Side-chain replacements in a minibinder against a chemoreceptor zinc-binding domain

The target is a bacterial chemoreceptor zinc-binding domain-containing protein.

Target sequence: MIMDLTSAVGKHAEWKTKFRSAITKKEEMDAATIAKDNCCELGKWLHGEAKAQFGALTSYKECIQKHAAFHTEAAKVAAAINAKKFTEAEAMLGNGTGYTKVSGEVGVAIMHLKKEAGL

Starting binder sequence: SQNESPRERRALIPEIEEHIRMTRAKLREFDRKRRQGESQIERRELVDLLEEYEGILKTLKAGL

Modelled complex:
Amino acid sequence: MIMDLTSAVGKHAEWKTKFRSAITKKEEMDAATIAKDNCCELGKWLHGEAKAQFGALTSYKECIQKHAAFHTEAAKVAAAINAKKFTEAEAMLGNGTGYTKVSGEVGVAIMHLKKEAGL
Amino acid sequence: SQNESPRERRALIPEIEEHIRMTRAKLREFDRKRRQGESQIERRELVDLLEEYEGILKTLKAGL
């Protein structure tokens, strides 16, 4: 499976949309699944085909690490939503938070991997 | 580590700026289509995508 940078960034941007939708609708989210770094499209690629092809690259190792950290932060947002702490969950999506810091770091890591791997 | 190189970070900036420009153009086209009574895509998704690219740019510049 070939991973496209635009698709990967778009998929990460969709998380914010999903969280905002859940906050507005006051819907519960599956925080346990969200915490897993191997269930999303990018995660399946990183743990499958990408590991086999690019696993020795420093950029791959950084990407896997930052992506796992992103899912940890995303699960915290989901947990806040599930606890009905909607104001807190919305604040977690704002500037200067662990979520947005790691989201930016994941984006940089993805772009670096794409360039180093020739994708 | 190439992930930490300032030169590598600077090389990515023009690519991210192009993605920002393209996403802003898509937002303008979305708003044009809505004025003509057409809507297929949630405007929020485009805004979130733009915010993500802007966050990446901020991260790249902070590493310089």
């Amino acid at each position: 499976m070939i991973m496209d940078l635009t698709s990967a960034v778009g998929k990460h941007a969709e998380w914010k949309t999903k969280f905002r939708s859940a906050i507005t609708k006051k819907e519960e989210m599956d925080a346990a699944t969200i915490a897993k770094d191997n269930c999303c499209e990018l995660g399946k690629w990183l743990h499958g085909e990408a590991k086999a092809q690019f696993g020795a690259l420093t950029s791959y190792k950084e990407c896997i690490q930052k992506h796992a950290a992103f899912h940890t932060e995303a699960a915290k947002v989901a947990a806040a939503i599930n606890a009905k702490k909607f104001t807190e969950a919305e604040a977690m999506l704002g500037n200067g938070t662990g979520y947005t810091k790691v989201s930016g770091e994941v984006g940089v890591a993805i772009m670096h991997l794409k360039k180093e791997a020739g994708l | 580590s190439q992930n930490e190189s300032p030169r590598e970070r600077r090389a990515l900036i023009p690519e991210i700026e192009e993605h920002i420009r393209m996403t802003r153009a898509k937002l303008r086209e979305f708003d044009r289509k809505r004025r003509q009574g057409e809507s297929q895509i949630e405007r929020r998704e485009l805004v979130d995508l733009l915010e993500e690219y802007e966050g990446i740019l901020k991260t790249l510049k902070a590493g310089l």

All structures and outcomes here are computed rather than measured, so they are plausible but unverified predictions.

The first candidate, R44→W/I56→M, appears to improve predicted binding. The starting binder cannot be placed reliably on the target, so there are no old contacts to compare. Both replacements lie in the binder's second helix, where W44 rests against target R20 and M56 covers target V9, G104, G107 and V108. Neither can take the credit alone. Both carry forward into the reference, meaning the best design so far.

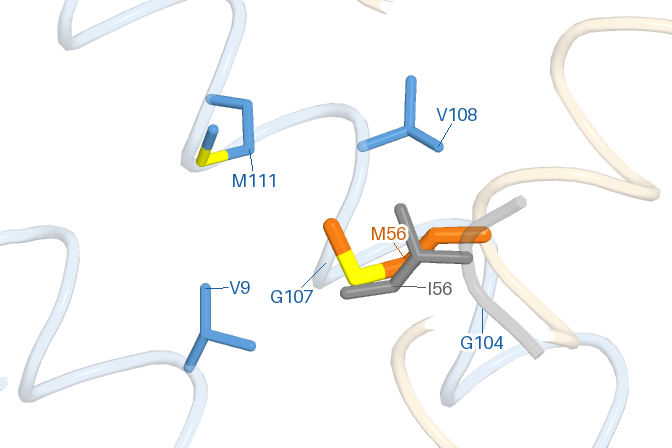
I56→M near target V9, G104, G107, V108 and M111, with the old side chain gray, the new one orange and target residues blue. In every panel, a dashed line is a polar contact in that particular model; a bond that most other predictions lack is treated as absent in the text.

The E4→L mutant looks like a large improvement in predicted binding. In the binder's N-terminal loop, the glutamate lies against target H112 but close to the like charge of target E62. Leucine keeps the H112 contact and adds target V108, probably trading repulsion for hydrophobic packing. Binder S1 also gains a backbone hydrogen bond to target E62, although binder E8 now approaches the acidic target E116. This becomes the reference.

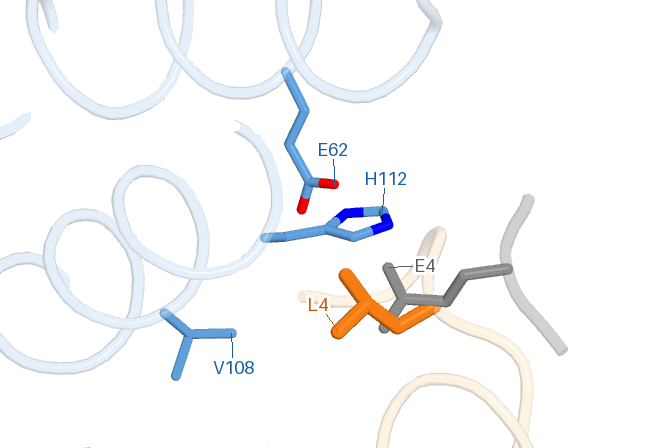
E4→L near target E62, V108 and H112, with the old binder laid onto the new pose.

The binder with M56→I is a weaker predicted hit than the reference. Isoleucine retains target G107 and V108 but loses V9 and G104, suggesting that its shorter, branched side chain cannot span the patch. Binder T59 picks up target G104, while binder E52 stops packing against target S103. Methionine stays.

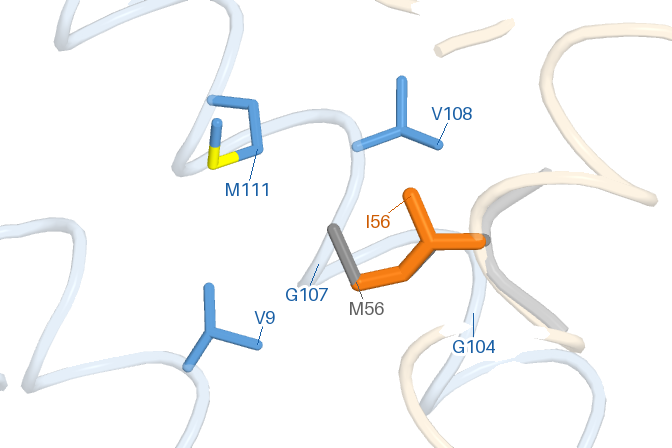
M56→I near target V9, G104, G107 and V108.

For M56→D, predicted binding is far lower, and the binder has no reliable placement. The target glycines and valines beneath methionine offer nothing to balance a charge, so burying aspartate there is probably costly. The reference is unchanged.

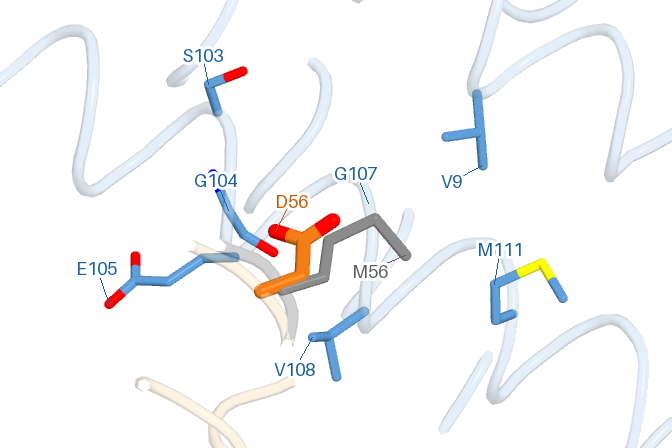
M56→D laid onto the earlier design's pose, near target V9, G104, G107 and V108.

With S1→D/E52→D, modelled binding is essentially unaffected. At the loop's tip, the backbone hydrogen bond moves from target E62 to K66. In the second helix, D52 keeps the glutamate's contact with target A13 and hydrogen bond to target S103, but loses the packing against that serine. Binder Q2 gains contact with target E105, and binder N3 a backbone hydrogen bond to target E62. These shifts may offset one another, and neither replacement is kept.

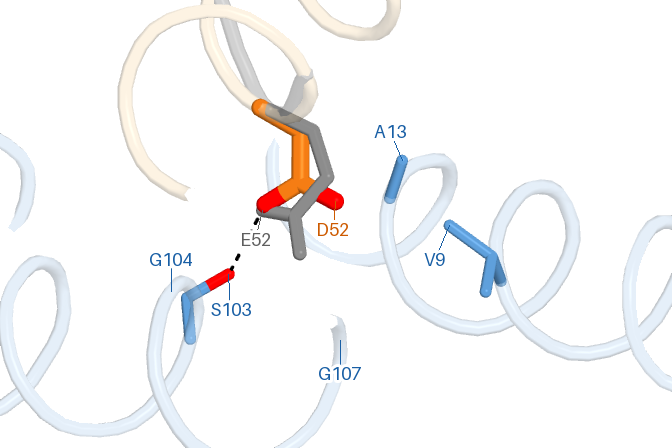
E52→D near target A13 and S103.

E15→S appears to improve predicted binding. In the binder's first helix, both glutamate and serine only graze target M111, so the contacts do not explain the gain. S15 joins the reference.

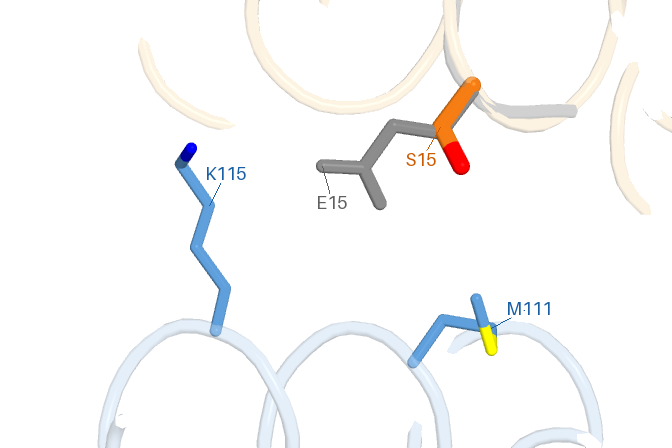
E15→S near target M111 and K115.

Honestly, the E8→L/E51→A mutant looks like a step backward in the prediction. In the first helix, L8 removes the like charge near target E116 and settles against target H112 and K115. In the second, A51 gives up a salt bridge to target K16 and finds no lasting contact. Binder E45 also loses target T17. The lost bridge may outweigh the new packing, but this candidate cannot separate the effects. Both replacements are dropped.

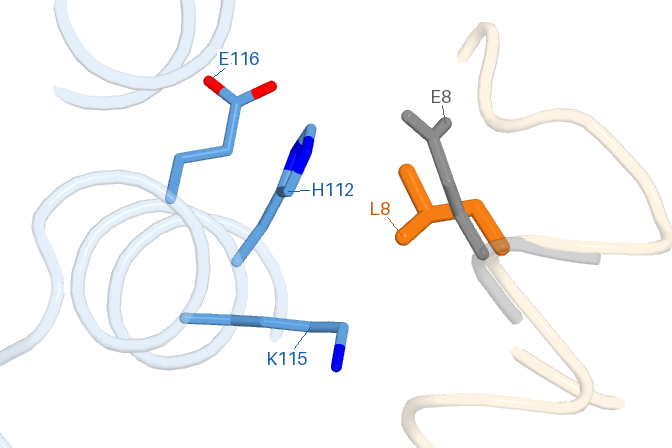
E8→L near target H112, K115 and E116.

The binder with E51→D/M56→H is a far weaker predicted hit than the reference, with no dependable position on the target. Aspartate keeps the charge but has less reach toward target K16, while histidine puts a polar ring where methionine meets target V9 and V108. Either or both could be responsible, and neither is kept.

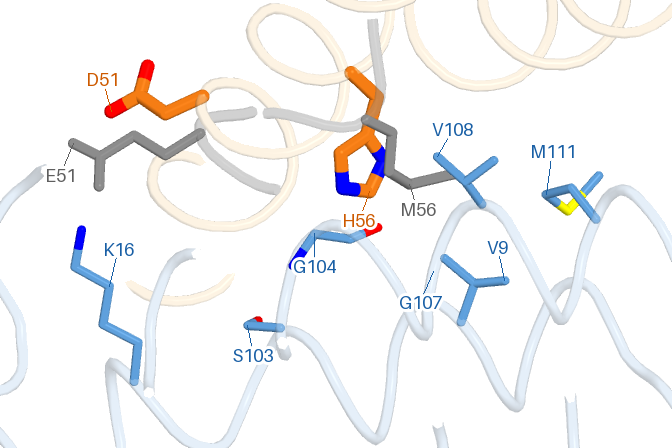
E51→D/M56→H near target V9, K16, G104, G107 and V108.

For E51→W, computed binding is lower. Tryptophan leans against target K16 but cannot form the glutamate's salt bridge. Charge pairing seems to matter more here than bulk, so E51 remains.

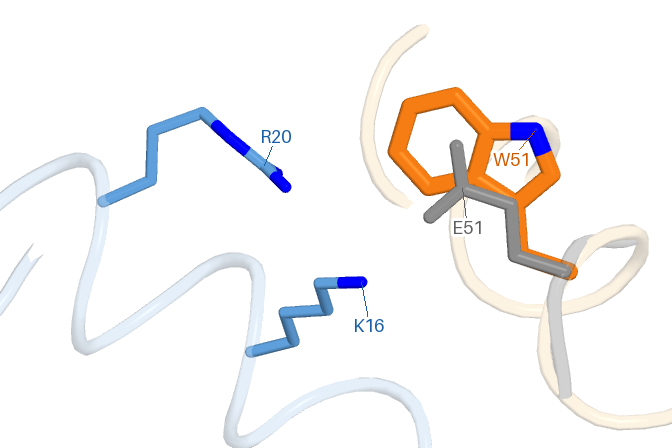
E51→W near target K16 and R20.

With L12→V, predicted binding suffers greatly. From the first helix, leucine reaches target H112 and K115, whereas valine only brushes them and M111. A new contact between binder H19 and target T6 does not compensate. Valine is hydrophobic too, but apparently too short, and L12 stays.

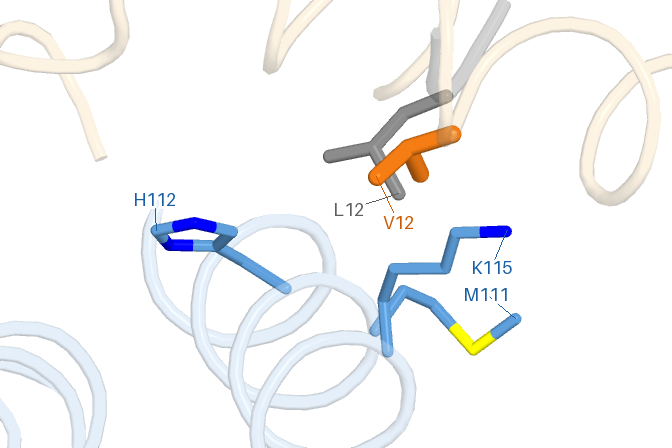
L12→V near target M111, H112 and K115.

Q2→N appears to strengthen modelled binding. The loop glutamine has no consistent partner, but asparagine hydrogen-bonds to target E62 and the backbone of target E105, and nestles against E105 and V108. Binder S1 and N3 gain backbone hydrogen bonds to target E105 and E62, respectively. The shorter amide probably helps seat the whole loop. This becomes the reference.

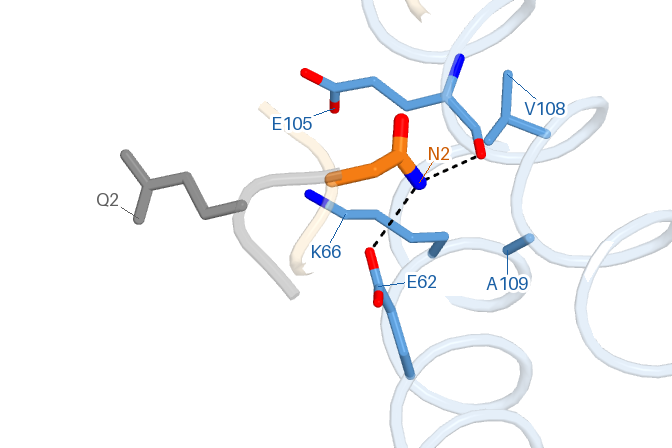
Q2→N near target E62, E105 and V108.

The E54→T mutant looks like a wash in predicted binding. Neither residue at this second-helix position keeps in contact with the target, which likely explains the tolerance. The reference retains E54.

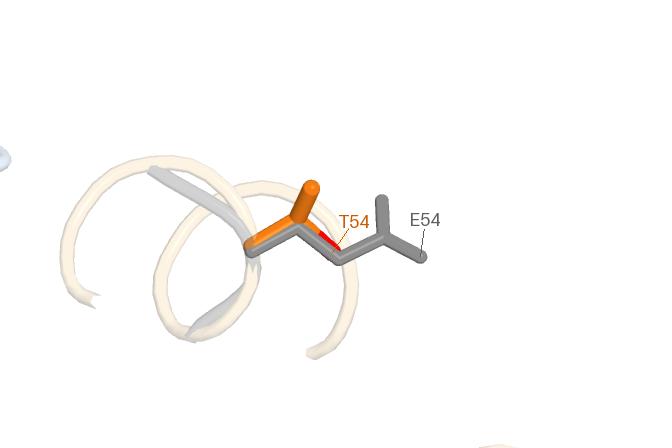
E54→T, with no target residue close enough to be drawn.

The binder with L60→M is a far weaker predicted hit than the reference. Near the end of the second helix, both residues contact target V108. Elsewhere, binder W44 loses target R20 and binder T59 loses target V108, although binder L12 gains target M111 and binder E52 hydrogen-bonds to the backbone of target G104. The local contact does not explain the drop, but methionine may shift how the helix sits. Leucine stays.

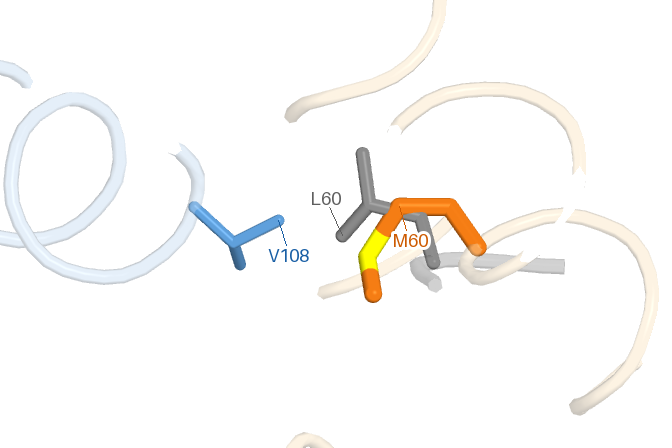
L60→M near target V108.

For L12→K, expected binding is much lower. Lysine exchanges leucine's packing against target H112 and K115 for M111, and brings a positive charge close to K115. Binder S1 loses its backbone hydrogen bonds to target K66 and E105, and binder N2 its packing against E105, while binder E52 gains target V9. Lost packing and repulsion probably both contribute. The candidate is set aside.

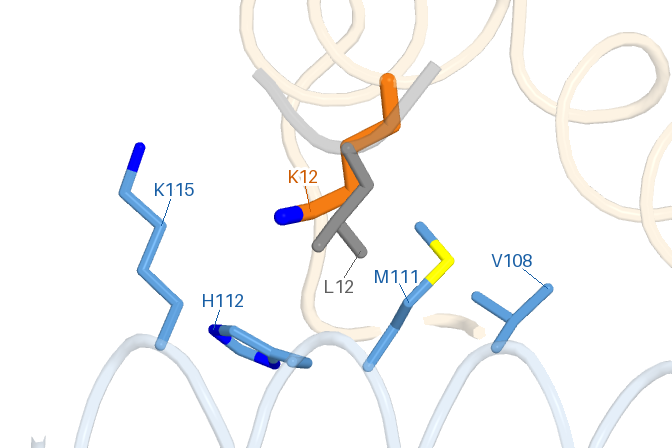
L12→K near target M111, H112 and K115.

With E51→R, predicted binding suffers severely, and no trustworthy bound arrangement emerges. The salt-bridge partner of target K16 becomes a positive residue that likely repels it, which fits the milder loss with neutral tryptophan. E51 is retained.

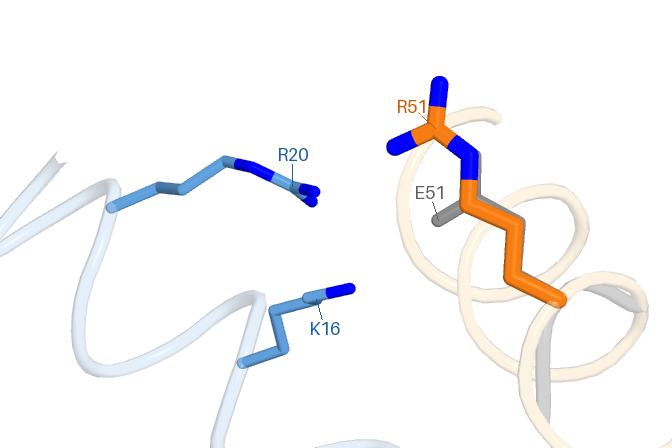
E51→R near target K16 and R20.

M56→I, now made in the current reference, again appears to impair predicted binding. Here methionine covers target G104, G107, V108 and M111, while isoleucine reaches only G107 and V108. Binder T59 again picks up target G104, and binder W44 loses target R20. Insufficient reach remains the likely cause, and M56 stays.

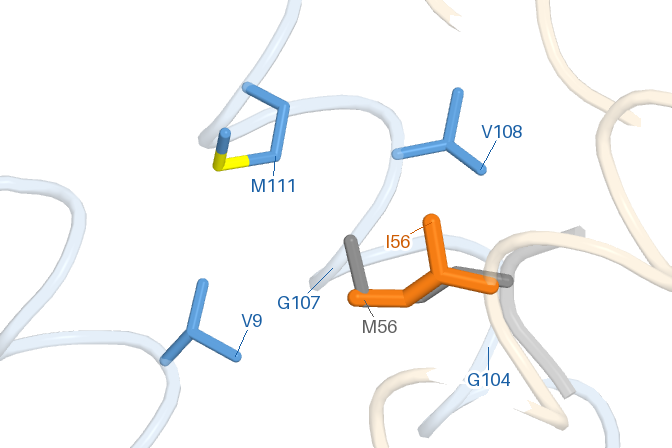
M56→I near target G104, G107, V108 and M111.

The L12→S mutant looks like a large step backward in predicted binding, and it cannot be placed with confidence. Small, polar serine presumably cannot replace leucine against target H112 and K115, a contact that valine and lysine also fail to preserve. The reference stands.

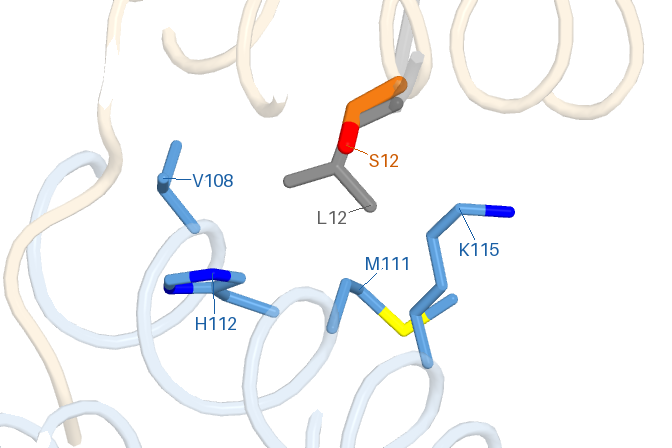
L12→S laid onto the earlier design's pose, near target M111, H112 and K115.

The best design in the series carries Q2→N/E4→L/E15→S/R44→W/I56→M. It has a confidently modelled interface and is predicted to bind far better than the start.

Final binder sequence: SNNLSPRERRALIPSIEEHIRMTRAKLREFDRKRRQGESQIERWELVDLLEEYEGMLKTLKAGL

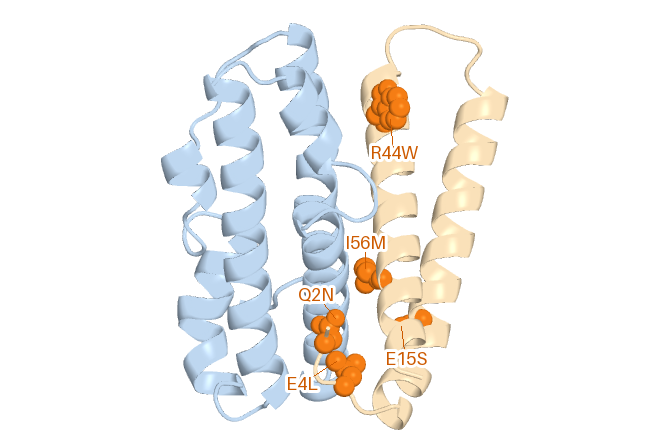
The whole final complex, with the target pale blue, the binder pale orange and side chains that differ from the start as orange spheres.

The predictions favor a binder that covers the target helix from G104 to K115 with well-fitted nonpolar side chains. That means leucine at binder position 4 against target V108 and H112, leucine at 12 against H112 and K115, methionine at 56 across the G104 and G107 patch, and leucine at 60 against V108. Shape counts, since even conservative hydrophobic replacements at 12, 56 and 60 fare worse.

Around this core, they favor asparagine at binder position 2 for hydrogen bonds to target E62 and E105, and glutamate at 51 to pair with target K16. Serine at 15 is preferred to glutamate for unclear reasons. Binder W44 and D48 engage target R20, and binder E52 bonds to target S103, though no candidate isolates their contributions. The things to avoid are short or charged side chains at binder positions 12 and 56, an acid at 4 beside target E62, and loss or reversal of the negative charge at 51.